The target is the Activator of Hsp90 ATPase homologue 1/2-like C-terminal domain-containing protein from Leptospira.

Target sequence: MKTAEYKLQISKFIKAKREKVFEAWVKPEIMKKWGCPKELKIGEIQMDFKVGGKFRTSMLGNGDVYIARGIYQEIILNEKLVFTHGWEGPDQGNTLVTVIFKDKNEGTEVILTHERLPNESSMEGHKEGWISTLDNLELQFS

Starting antibody Fv, numbered sequentially along its heavy (H:) and light (L:) chains: VH: EVQLQQSGPELVKPGASVKISCKASGYTFTDYLINWMKQSPEKSLEWIGEIFPGLEDTTDNQKFKAKATLTVDKSSSTAYMQLKSLTSEDSAVYYCARLQGGYWGQGTSVTVSS VL: DIVLTQSPASLAVSLGQRATISCRASESPSLFGRDLFQWYQQKPGQPPKVLIYAATNLQSGVPARFSGSGSGTDFSLNIHPVEEDDIAMYFCQQLMGGSMTFGGGTKLEIK

In silico complex, binder last:
């Protein structure tokens, strides 16, 4: 029997040019304003923005500190980011996120794909988290 | 061993302020959130807010935003909650907690009497 | 705010029998696929003690006769077999999103 690999894809239209939207994923001082679900706050961001570079982001709330980390796999300026993604702690993961930035009308369509998720509950939970996070990104340009 | 030790009982008059302390030990104080809860005489628990000592950043329950102020002293690993403009409705037991791991202080009774 | 409706308000159970306490959330308190939901026991003059975290996980040092079940919006605490030491108040809590809330409590008595 074939084991299914879980993945999600979401998109968000941002009424801003690709270069500005992409910049929000590169600069820690901008990412602190949007880079987690609405329920949480960004604590610390460590980021070496290059292929092979590591990132580590803490998110504060719910009586807990959540730490996401990964390694950049591909960077195409203003067009594409690919990075591994996982959580520090006992529920570690090594999943993959791809973010595509496309011109659309007078703005940018951000297409996010998150794959190698271990089960449906993880996929649904990460989908909800990314939707909330990308809503915050859109608000930075409203 | 993780411990949260709170300051002792307070008996105060209406309109006064009190400052409750919560001394943490047994872990790295700046790495974990500290939460504050109120338990009224009818036994309801209410969340007041939380503070991240590492950044001194707070998230407050809007109901308590004008009533409670959360602070820390990193050098003594102590969290504080100040309650102001006290009324009889503020009479309760107040708890600090490191909810990650389930550690609660022993509680601080505040009695406001005229 | 997510409203937690806990029932019953009081419960009398014979020694050795099963006690079941329910808690319903007005919306699912989950993040990243985890239920942000806990059960507490509180005895007079003492702080709350965590029994169950993440809806179903037994806290270290808590007897195995306590168990948590449910997901989404419907959660239950089970105590089986009930012992005299279990006479206490029990609360549910959700930890979602900057406004944690608690259930109204259940008083457990031995009949």
């Amino acid at each position: 029997m074939k084991t299914a690999e879980y993945k999600l894809q979401i998109s968000k239209f941002i009424k801003a040019k690709r270069e500005k939207v992409f910049e929000a994923w590169v600069k820690p001082e901008i990412m602190k304003k949007w880079g987690c679900p609405k329920e949480l706050k960004i604590g610390e961001i460590q980021m070496d923005f290059k292929v092979g570079g590591k990132f580590r982001t803490s998110m504060l709330g719910n009586g807990d500190v959540y730490i996401a980390r990964g390694i950049y796999q591909e960077i195409i300026l203003n067009e594409k980011l690919v990075f591994t993604h996982g959580w520090e702690g006992p529920d570690q993961g090594n999943t993959l996120v791809t973010v595509i930035f496309k011109d659309k009308n007078e703005g940018t369509e951000v297409i996010l794909t998150h794959e190698r998720l271990p089960n449906e509950s993880s996929m649904e939970g990460h989908k909800e988290g990314w939707i909330s996070t990308l809503d915050n990104l859109e608000l930075q340009f409203s | 061993e993780v411990q949260l030790q709170q300051s002792g009982p307070e008996l105060v008059k209406p309109g006064a302020s009190v400052k409750i302390s919560c001394k943490a030990s047994g872990y790295t104080f700046t790495d974990y959130l500290i939460n504050w809860m109120k338990q009224s005489p009818e036994k309801s628990l209410e969340w007041i807010g939380e503070i991240f000592p590492g950044l001194e950043d707070t998230t407050d329950n809007q109901k308590f935003k004008a009533k409670a102020t959360l602070t820390v002293d990193k050098s003594s690993s102590t969290a504080y909650m100040q309650l102001k403009s006290l009324t009889s409705e503020d009479s309760a037991v107040y708890y600090c907690a490191r909810l990650q791991g389930g550690y609660w202080g022993q509680g601080t009774s505040v009695t406001v009497s005229s | 705010d997510i409203v937690l409706t806990q029932s019953p308000a009081s419960l009398a159970v014979s020694l050795g029998q099963r006690a079941t306490i329910s808690c319903r959330a007005s919306e699912s308190p989950s993040l990243f696929g985890r239920d942000l939901f806990q059960w507490y026991q509180q005895k007079p003059g003492q702080p709350p003690k965590v029994l169950i975290y993440a809806a179903t996980n037994l806290q270290s040092g808590v007897p195995a006769r306590f168990s948590g079940s449910g997901s989404g919006t419907d959660f239950s605490l089970n105590i089986h077999p009930v012992e005299e030491d279990d006479i206490a108040m029990y609360f549910c809590q959700q930890l979602m999103g900057g406004s944690m809330t608690f259930g109204g409590g259940t008083k457990l008595e031995i009949k």

All structures and binding outcomes here are computed predictions, not measurements.

## Design 1: L:F32L

L:F32L replaces a CDR-L1 phenylalanine nestled among the target's Pro37, Leu40, Tyr66 and Trp87. The variant's predicted affinity is lower than that of the incumbent, the best design so far. Leucine keeps Trp87 and reaches His126 but loses the rest, probably because it fills this hydrophobic site less well than a flat ring.

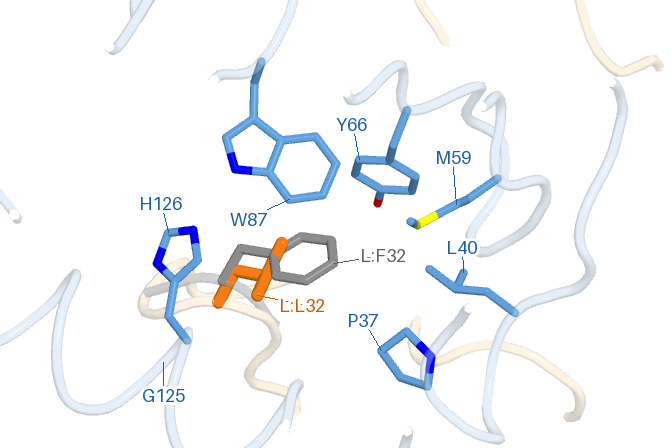
L:F32L near Pro37, Leu40, Tyr66, Trp87 and His126, with the old side chain gray, the new one orange and target residues blue. In every panel, a dashed line is a polar contact in that particular model; a bond that most other predictions lack is treated as absent in the text.

## Design 2: L:R34E

L:R34E reverses the charge of a CDR-L1 residue that forms a salt bridge with the target's Asp91. The mutation greatly weakens predicted binding. The complex cannot be modelled reliably, but a likely cause is that attraction to Asp91 becomes repulsion.

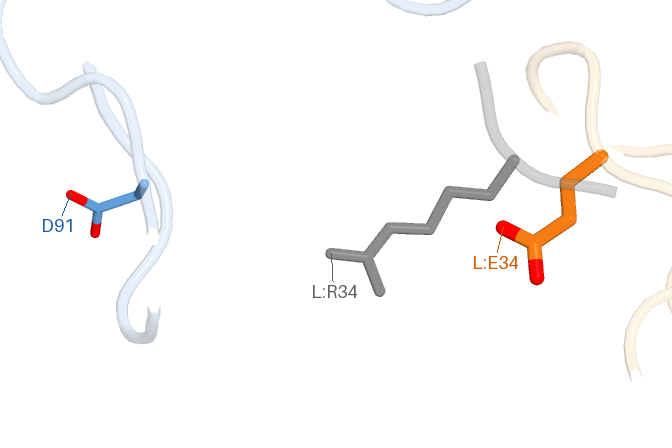
L:R34E beside the target's Asp91.

## Design 3: H:D31L/L:G97Q

H:Asp31 in CDR-H1 only grazes the target's Val65, while L:Gly97 in CDR-L3 hydrogen-bonds to the target's Asn62 through its backbone. Against the incumbent, H:D31L/L:G97Q sharply lowers predicted affinity. No dependable binding mode emerges. A side chain at L:97 could disturb the backbone bond, though either mutation may be responsible.

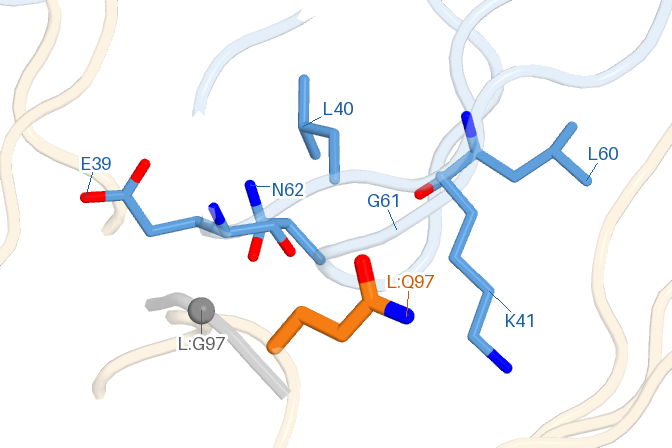
L:G97Q near the target's Glu39, Leu40, Lys41 and Asn62.

## Design 4: H:E50N

H:E50N shortens and neutralizes a CDR-H2 side chain that hydrogen-bonds to the backbone of the target's Gly63. In the prediction, the variant's binding falls far short of the incumbent's. Its placement is uncertain, and asparagine plausibly lacks the reach or charge to hold that loop.

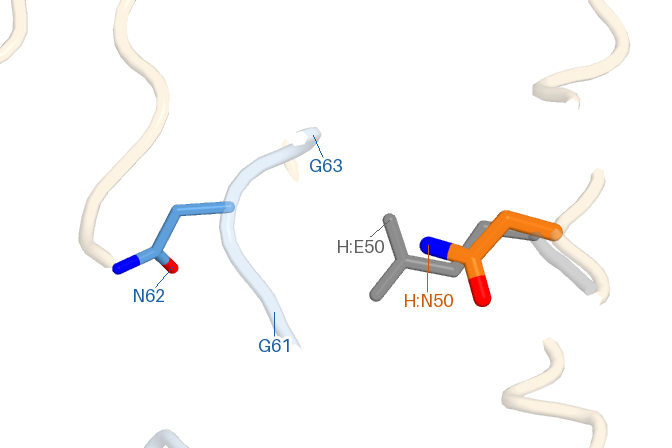
H:E50N overlaid on the incumbent's pose, beside the target's Gly61, Asn62 and Gly63.

## Design 5: H:Q100Y/L:L95N

H:Gln100 in CDR-H3 makes a backbone-to-backbone hydrogen bond with the target's Gly63 and rests against Asp64. L:Leu95 in CDR-L3 contacts Asn62 on the same target loop. The H:Q100Y/L:L95N variant's computed affinity is much lower than the incumbent's. Its contacts are unresolved. Tyrosine might crowd the loop, or asparagine might remove useful nonpolar surface.

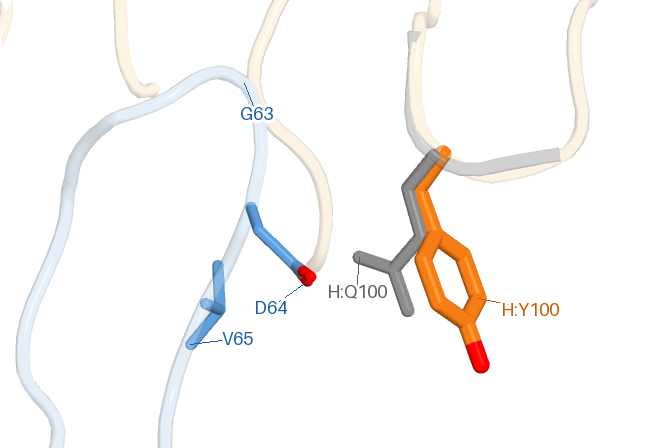
H:Q100Y overlaid on the incumbent's pose, near the target's Gly63, Asp64 and Val65.

## Design 6: L:L31R/L:L95F

L:Leu31 in CDR-L1 lies against the target's Leu40 and Tyr66, and L:Leu95 meets its Asn62. L:L31R/L:L95F is predicted to weaken binding severely. The model settles on no clear arrangement. Both a charge on a hydrophobic patch and extra bulk beside Asn62 are possible explanations.

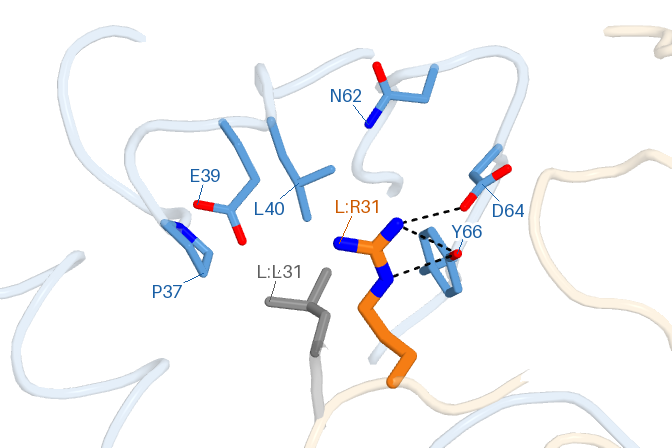
L:L31R near the target's Glu39, Leu40, Asp64 and Tyr66.

## Design 7: L:L95N/L:G97L

L:L95N/L:G97L alters two CDR-L3 contacts with the target's Asn62, the leucine's packing and the glycine's backbone hydrogen bond. Relative to the incumbent, the pair cuts modelled affinity steeply. No trustworthy structure results. The fit around Asn62 may be tight, but the two effects cannot be separated.

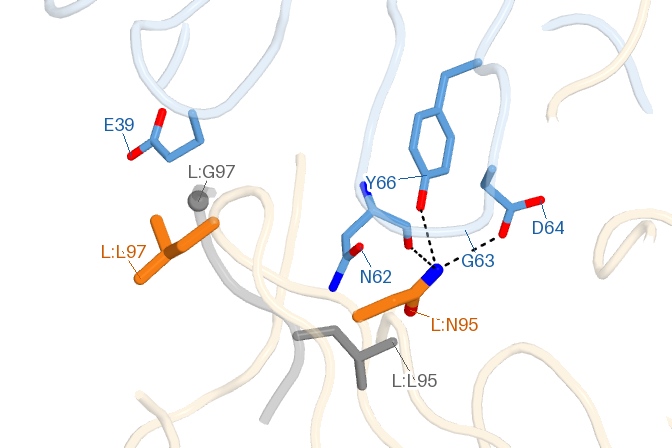
L:L95N/L:G97L around the target's Glu39, Asn62 and Gly63.

## Design 8: H:L55F/H:L99P

H:Leu55 in CDR-H2 covers the target's Gly43, and H:Leu99 in CDR-H3 leans on its Gly63. The H:L55F/H:L99P variant is expected to underperform the incumbent badly. Its orientation is unclear. Proline could distort the backbone next to H:Gln100, or phenylalanine could be too large against the target's strand.

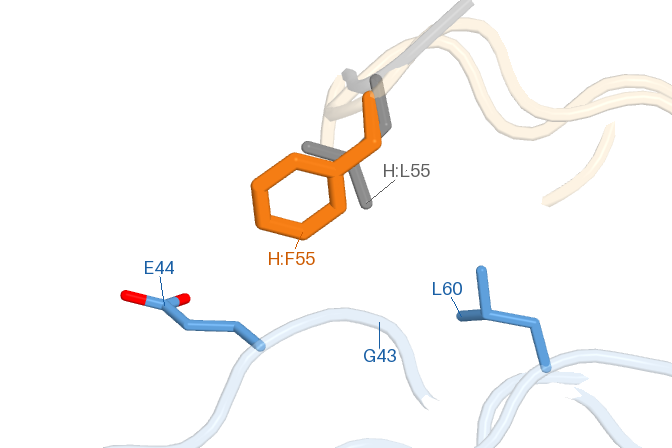
H:L55F near the target's Gly43, Glu44 and Leu60.

## Design 9: H:L33M/L:G97Y

H:Leu33 in CDR-H1 spans the target's Gly61, Gly63, Asp64 and Val65, while the L:Gly97 backbone bonds to its Asn62. With H:L33M/L:G97Y, predicted affinity is far below the incumbent's. No new contacts can be assigned. Replacing L:Gly97 is a recurring suspect, although flexible methionine may also fit less snugly than leucine.

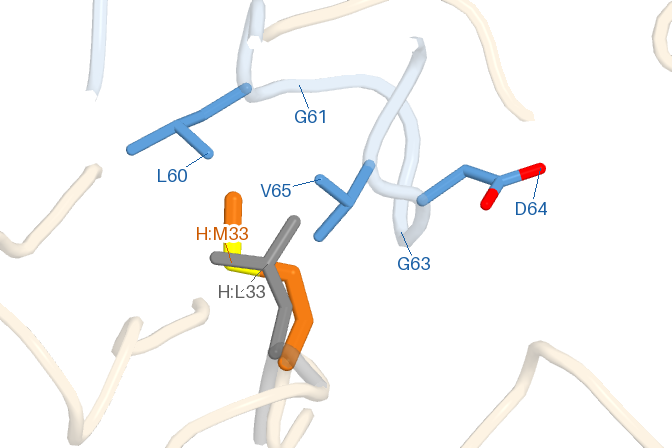
H:L33M beside the target's Gly61, Gly63, Asp64 and Val65.

## Design 10: H:D57Y/L:F32Y

H:Asp57 in CDR-H2 forms a salt bridge with the target's Lys41, and L:Phe32 sits among its Pro37, Leu40, Tyr66 and Trp87. H:D57Y/L:F32Y improves predicted binding and becomes the incumbent.

H:Tyr57 now lies against Lys41, replacing the salt bridge, and the H:Thr59 hydrogen bond to that lysine also disappears. L:Tyr32 keeps Pro37 and Trp87 while exchanging Leu40 and Tyr66 for His126 on a target helix. Aromatic packing may outweigh the lost polar bonds, but neither mutation can be credited alone.

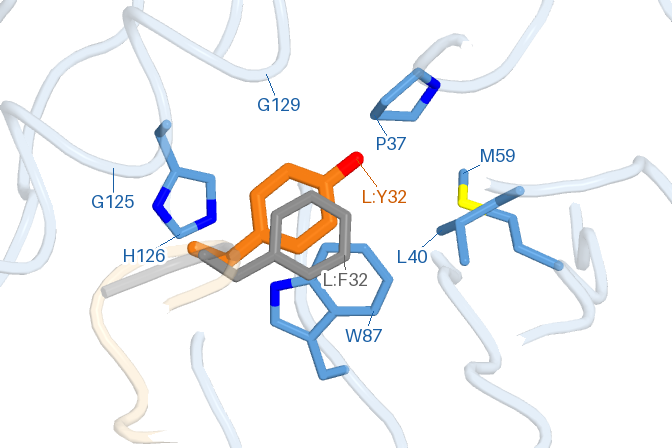
L:F32Y among the target's Pro37, Leu40, Trp87 and His126.

## Design 11: H:N35S/L:G98Y

H:Asn35 in CDR-H1 only brushes the target's Gly63, and L:Gly98 in CDR-L3 has no consistent target contact. With the incumbent as the baseline, H:N35S/L:G98Y raises computed affinity, and both mutations carry forward.

H:Ser35 remains marginal, whereas L:Tyr98 hydrogen-bonds to the backbone of the target's Lys38 and rests on Glu39. This added contact is the likelier source of the gain, though it is not tested separately.

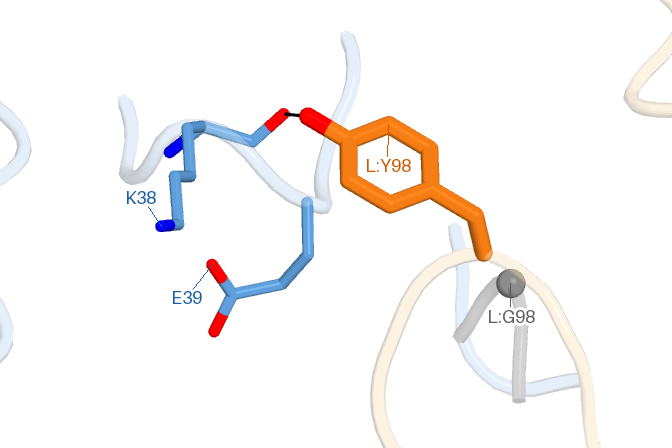
L:G98Y beside the target's Lys38 and Glu39.

## Design 12: L:G33L

L:G33L adds a side chain to a CDR-L1 glycine whose backbone hydrogen-bonds to the target's helical Ser121. The variant's modelled binding trails the incumbent's by a wide margin. It has no well-defined position on the target. Glycine probably allows a close approach or a backbone conformation that leucine cannot.

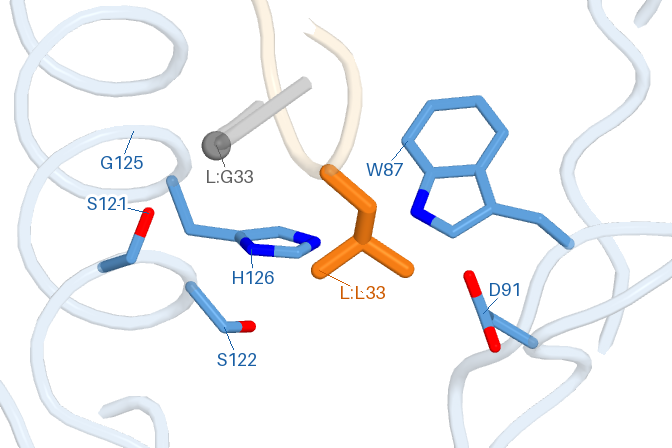
L:G33L near the target's Ser121, Ser122, Gly125 and His126.

## Design 13: H:E50P/L:L36F

H:Glu50 bonds to the backbone of the target's Gly63, and L:Leu36 in CDR-L1 touches its Asn62. The H:E50P/L:L36F variant's expected affinity is much lower than the incumbent's. The interface cannot be placed with confidence. Proline cannot supply glutamate's hydrogen bond, which may be explanation enough and leaves the phenylalanine's effect unknown.

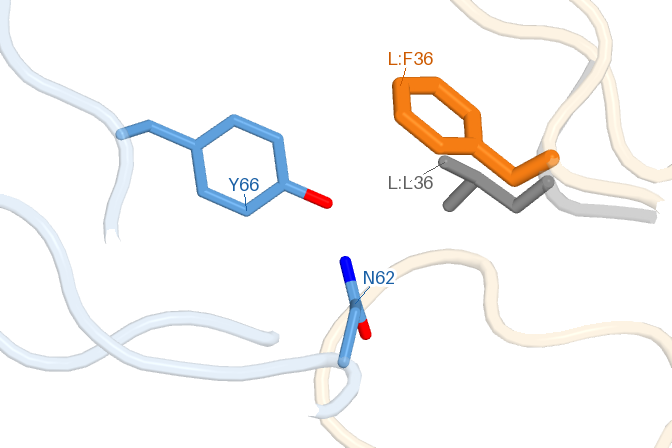
L:L36F overlaid on the incumbent's pose, near the target's Asn62 and Tyr66.

## Design 14: L:L95Y/L:G97D

In the incumbent, L:Leu95 only skims the target's Asn62, while L:Gly97 retains its backbone bond to it. L:L95Y/L:G97D greatly weakens computed binding. The geometry is unreliable. Tyrosine may crowd the site, and aspartate may strain the loop or repel the target's nearby Glu39.

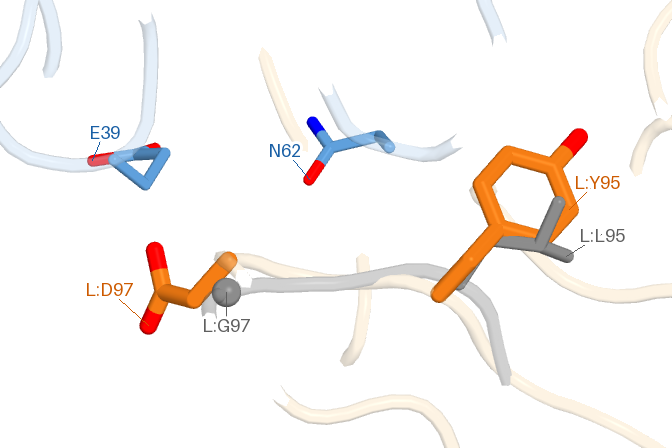
L:L95Y/L:G97D overlaid on the incumbent's pose, near the target's Glu39 and Asn62.

## Design 15: L:Y32R

L:Y32R removes the ring that sits against the target's Pro37, Trp87 and His126. Measured against the incumbent's prediction, the mutation lowers modelled affinity drastically. No convincing complex forms in the model. Together with the leucine result, this suggests that the site needs an aromatic ring and accommodates a charge poorly.

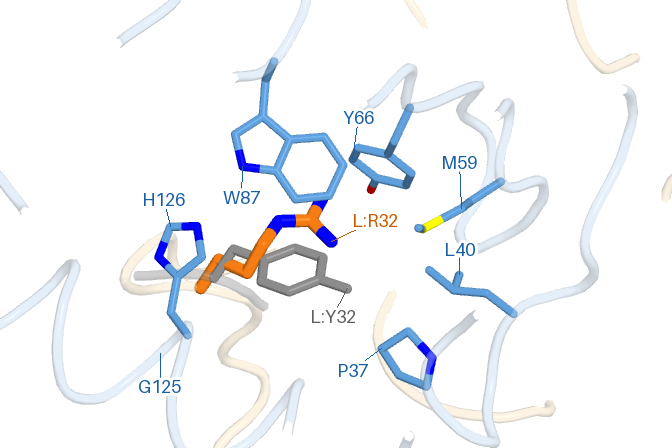
L:Y32R among the target's Pro37, Trp87 and His126.

## Design 16: L:L31I

L:L31I swaps in an isomer of L:Leu31, which by now contacts only the target's Tyr66. The variant is predicted to outperform the incumbent and takes its place. Isoleucine keeps Tyr66, recovers Leu40 and adds Glu39. Branching closer to the backbone probably fits this patch better while preserving hydrophobic character.

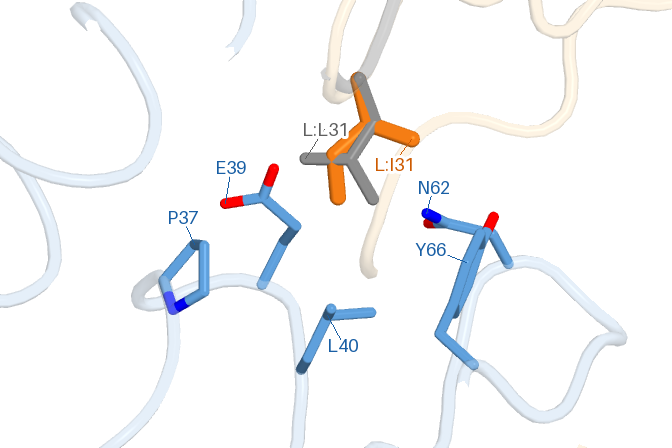
L:L31I near the target's Glu39, Leu40 and Tyr66.

## Design 17: H:E50N

H:E50N returns on the current incumbent, where H:Glu50 still bonds to the backbone of the target's Gly63. The variant's predicted affinity is far lower than the incumbent's. Once again its placement is uncertain, suggesting that gains elsewhere cannot make up for losing this glutamate.

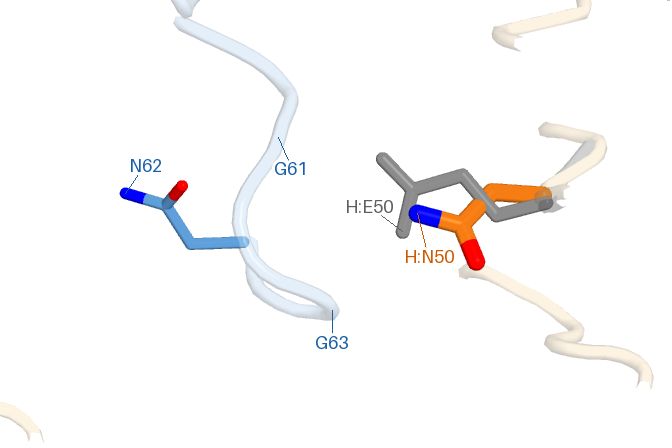
H:E50N overlaid on the incumbent's pose, beside the target's Gly61, Asn62 and Gly63.

## The resulting antibody

Design 16 is the best overall, carrying H:N35S/H:D57Y/L:L31I/L:F32Y/L:G98Y. Its predicted binding is far better than the starting design's, and its interface is modelled with confidence.

Final sequence: VH: EVQLQQSGPELVKPGASVKISCKASGYTFTDYLISWMKQSPEKSLEWIGEIFPGLEYTTDNQKFKAKATLTVDKSSSTAYMQLKSLTSEDSAVYYCARLQGGYWGQGTSVTVSS VL: DIVLTQSPASLAVSLGQRATISCRASESPSIYGRDLFQWYQQKPGQPPKVLIYAATNLQSGVPARFSGSGSGTDFSLNIHPVEEDDIAMYFCQQLMGYSMTFGGGTKLEIK

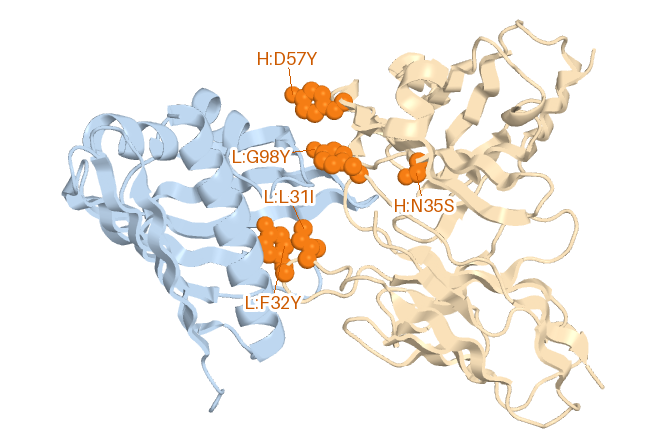
The final complex, with the target pale blue, the binder pale orange and side chains that differ from the start as orange spheres.

## What the predictions favor

The predictions favor a close grip on the target's Gly61–Val65 stretch. Keep H:Glu50 for its hydrogen bond to Gly63, since asparagine is predicted to bind far worse in both backgrounds. H:Leu33, H:Phe52 and H:Gln100 supply surrounding packing, while L:Leu36, L:Gly97 and L:Met100 meet Asn62. Every design replacing L:Gly97 or L:Leu95 fares much worse, so both merit caution, although neither is mutated alone.

On CDR-L1, the models prefer a branched hydrophobic residue at L:31 against the target's Leu40 and Tyr66, with isoleucine ahead of leucine. They favor an aromatic ring at L:32 against Pro37 and Trp87, and glycine at L:33 beside Ser121. Avoid leucine or arginine at L:32, bulk at L:33 and negative charge at L:34. L:Arg34 is worth keeping, though in the final model it rests on Tyr66 instead of pairing with Asp91.

Tyrosines at L:98 and H:57 each arrive in a favored pair of mutations. L:Tyr98 still engages the target's Lys38 and Glu39 in the final model, whereas H:Tyr57 is no longer among the clear contacts, and Lys41 is held by the H:Thr58 backbone. Overall, the predictions favor added aromatic and hydrophobic contact that leaves the hydrogen bonds from H:Glu50, L:Gly33 and L:Gly97 intact.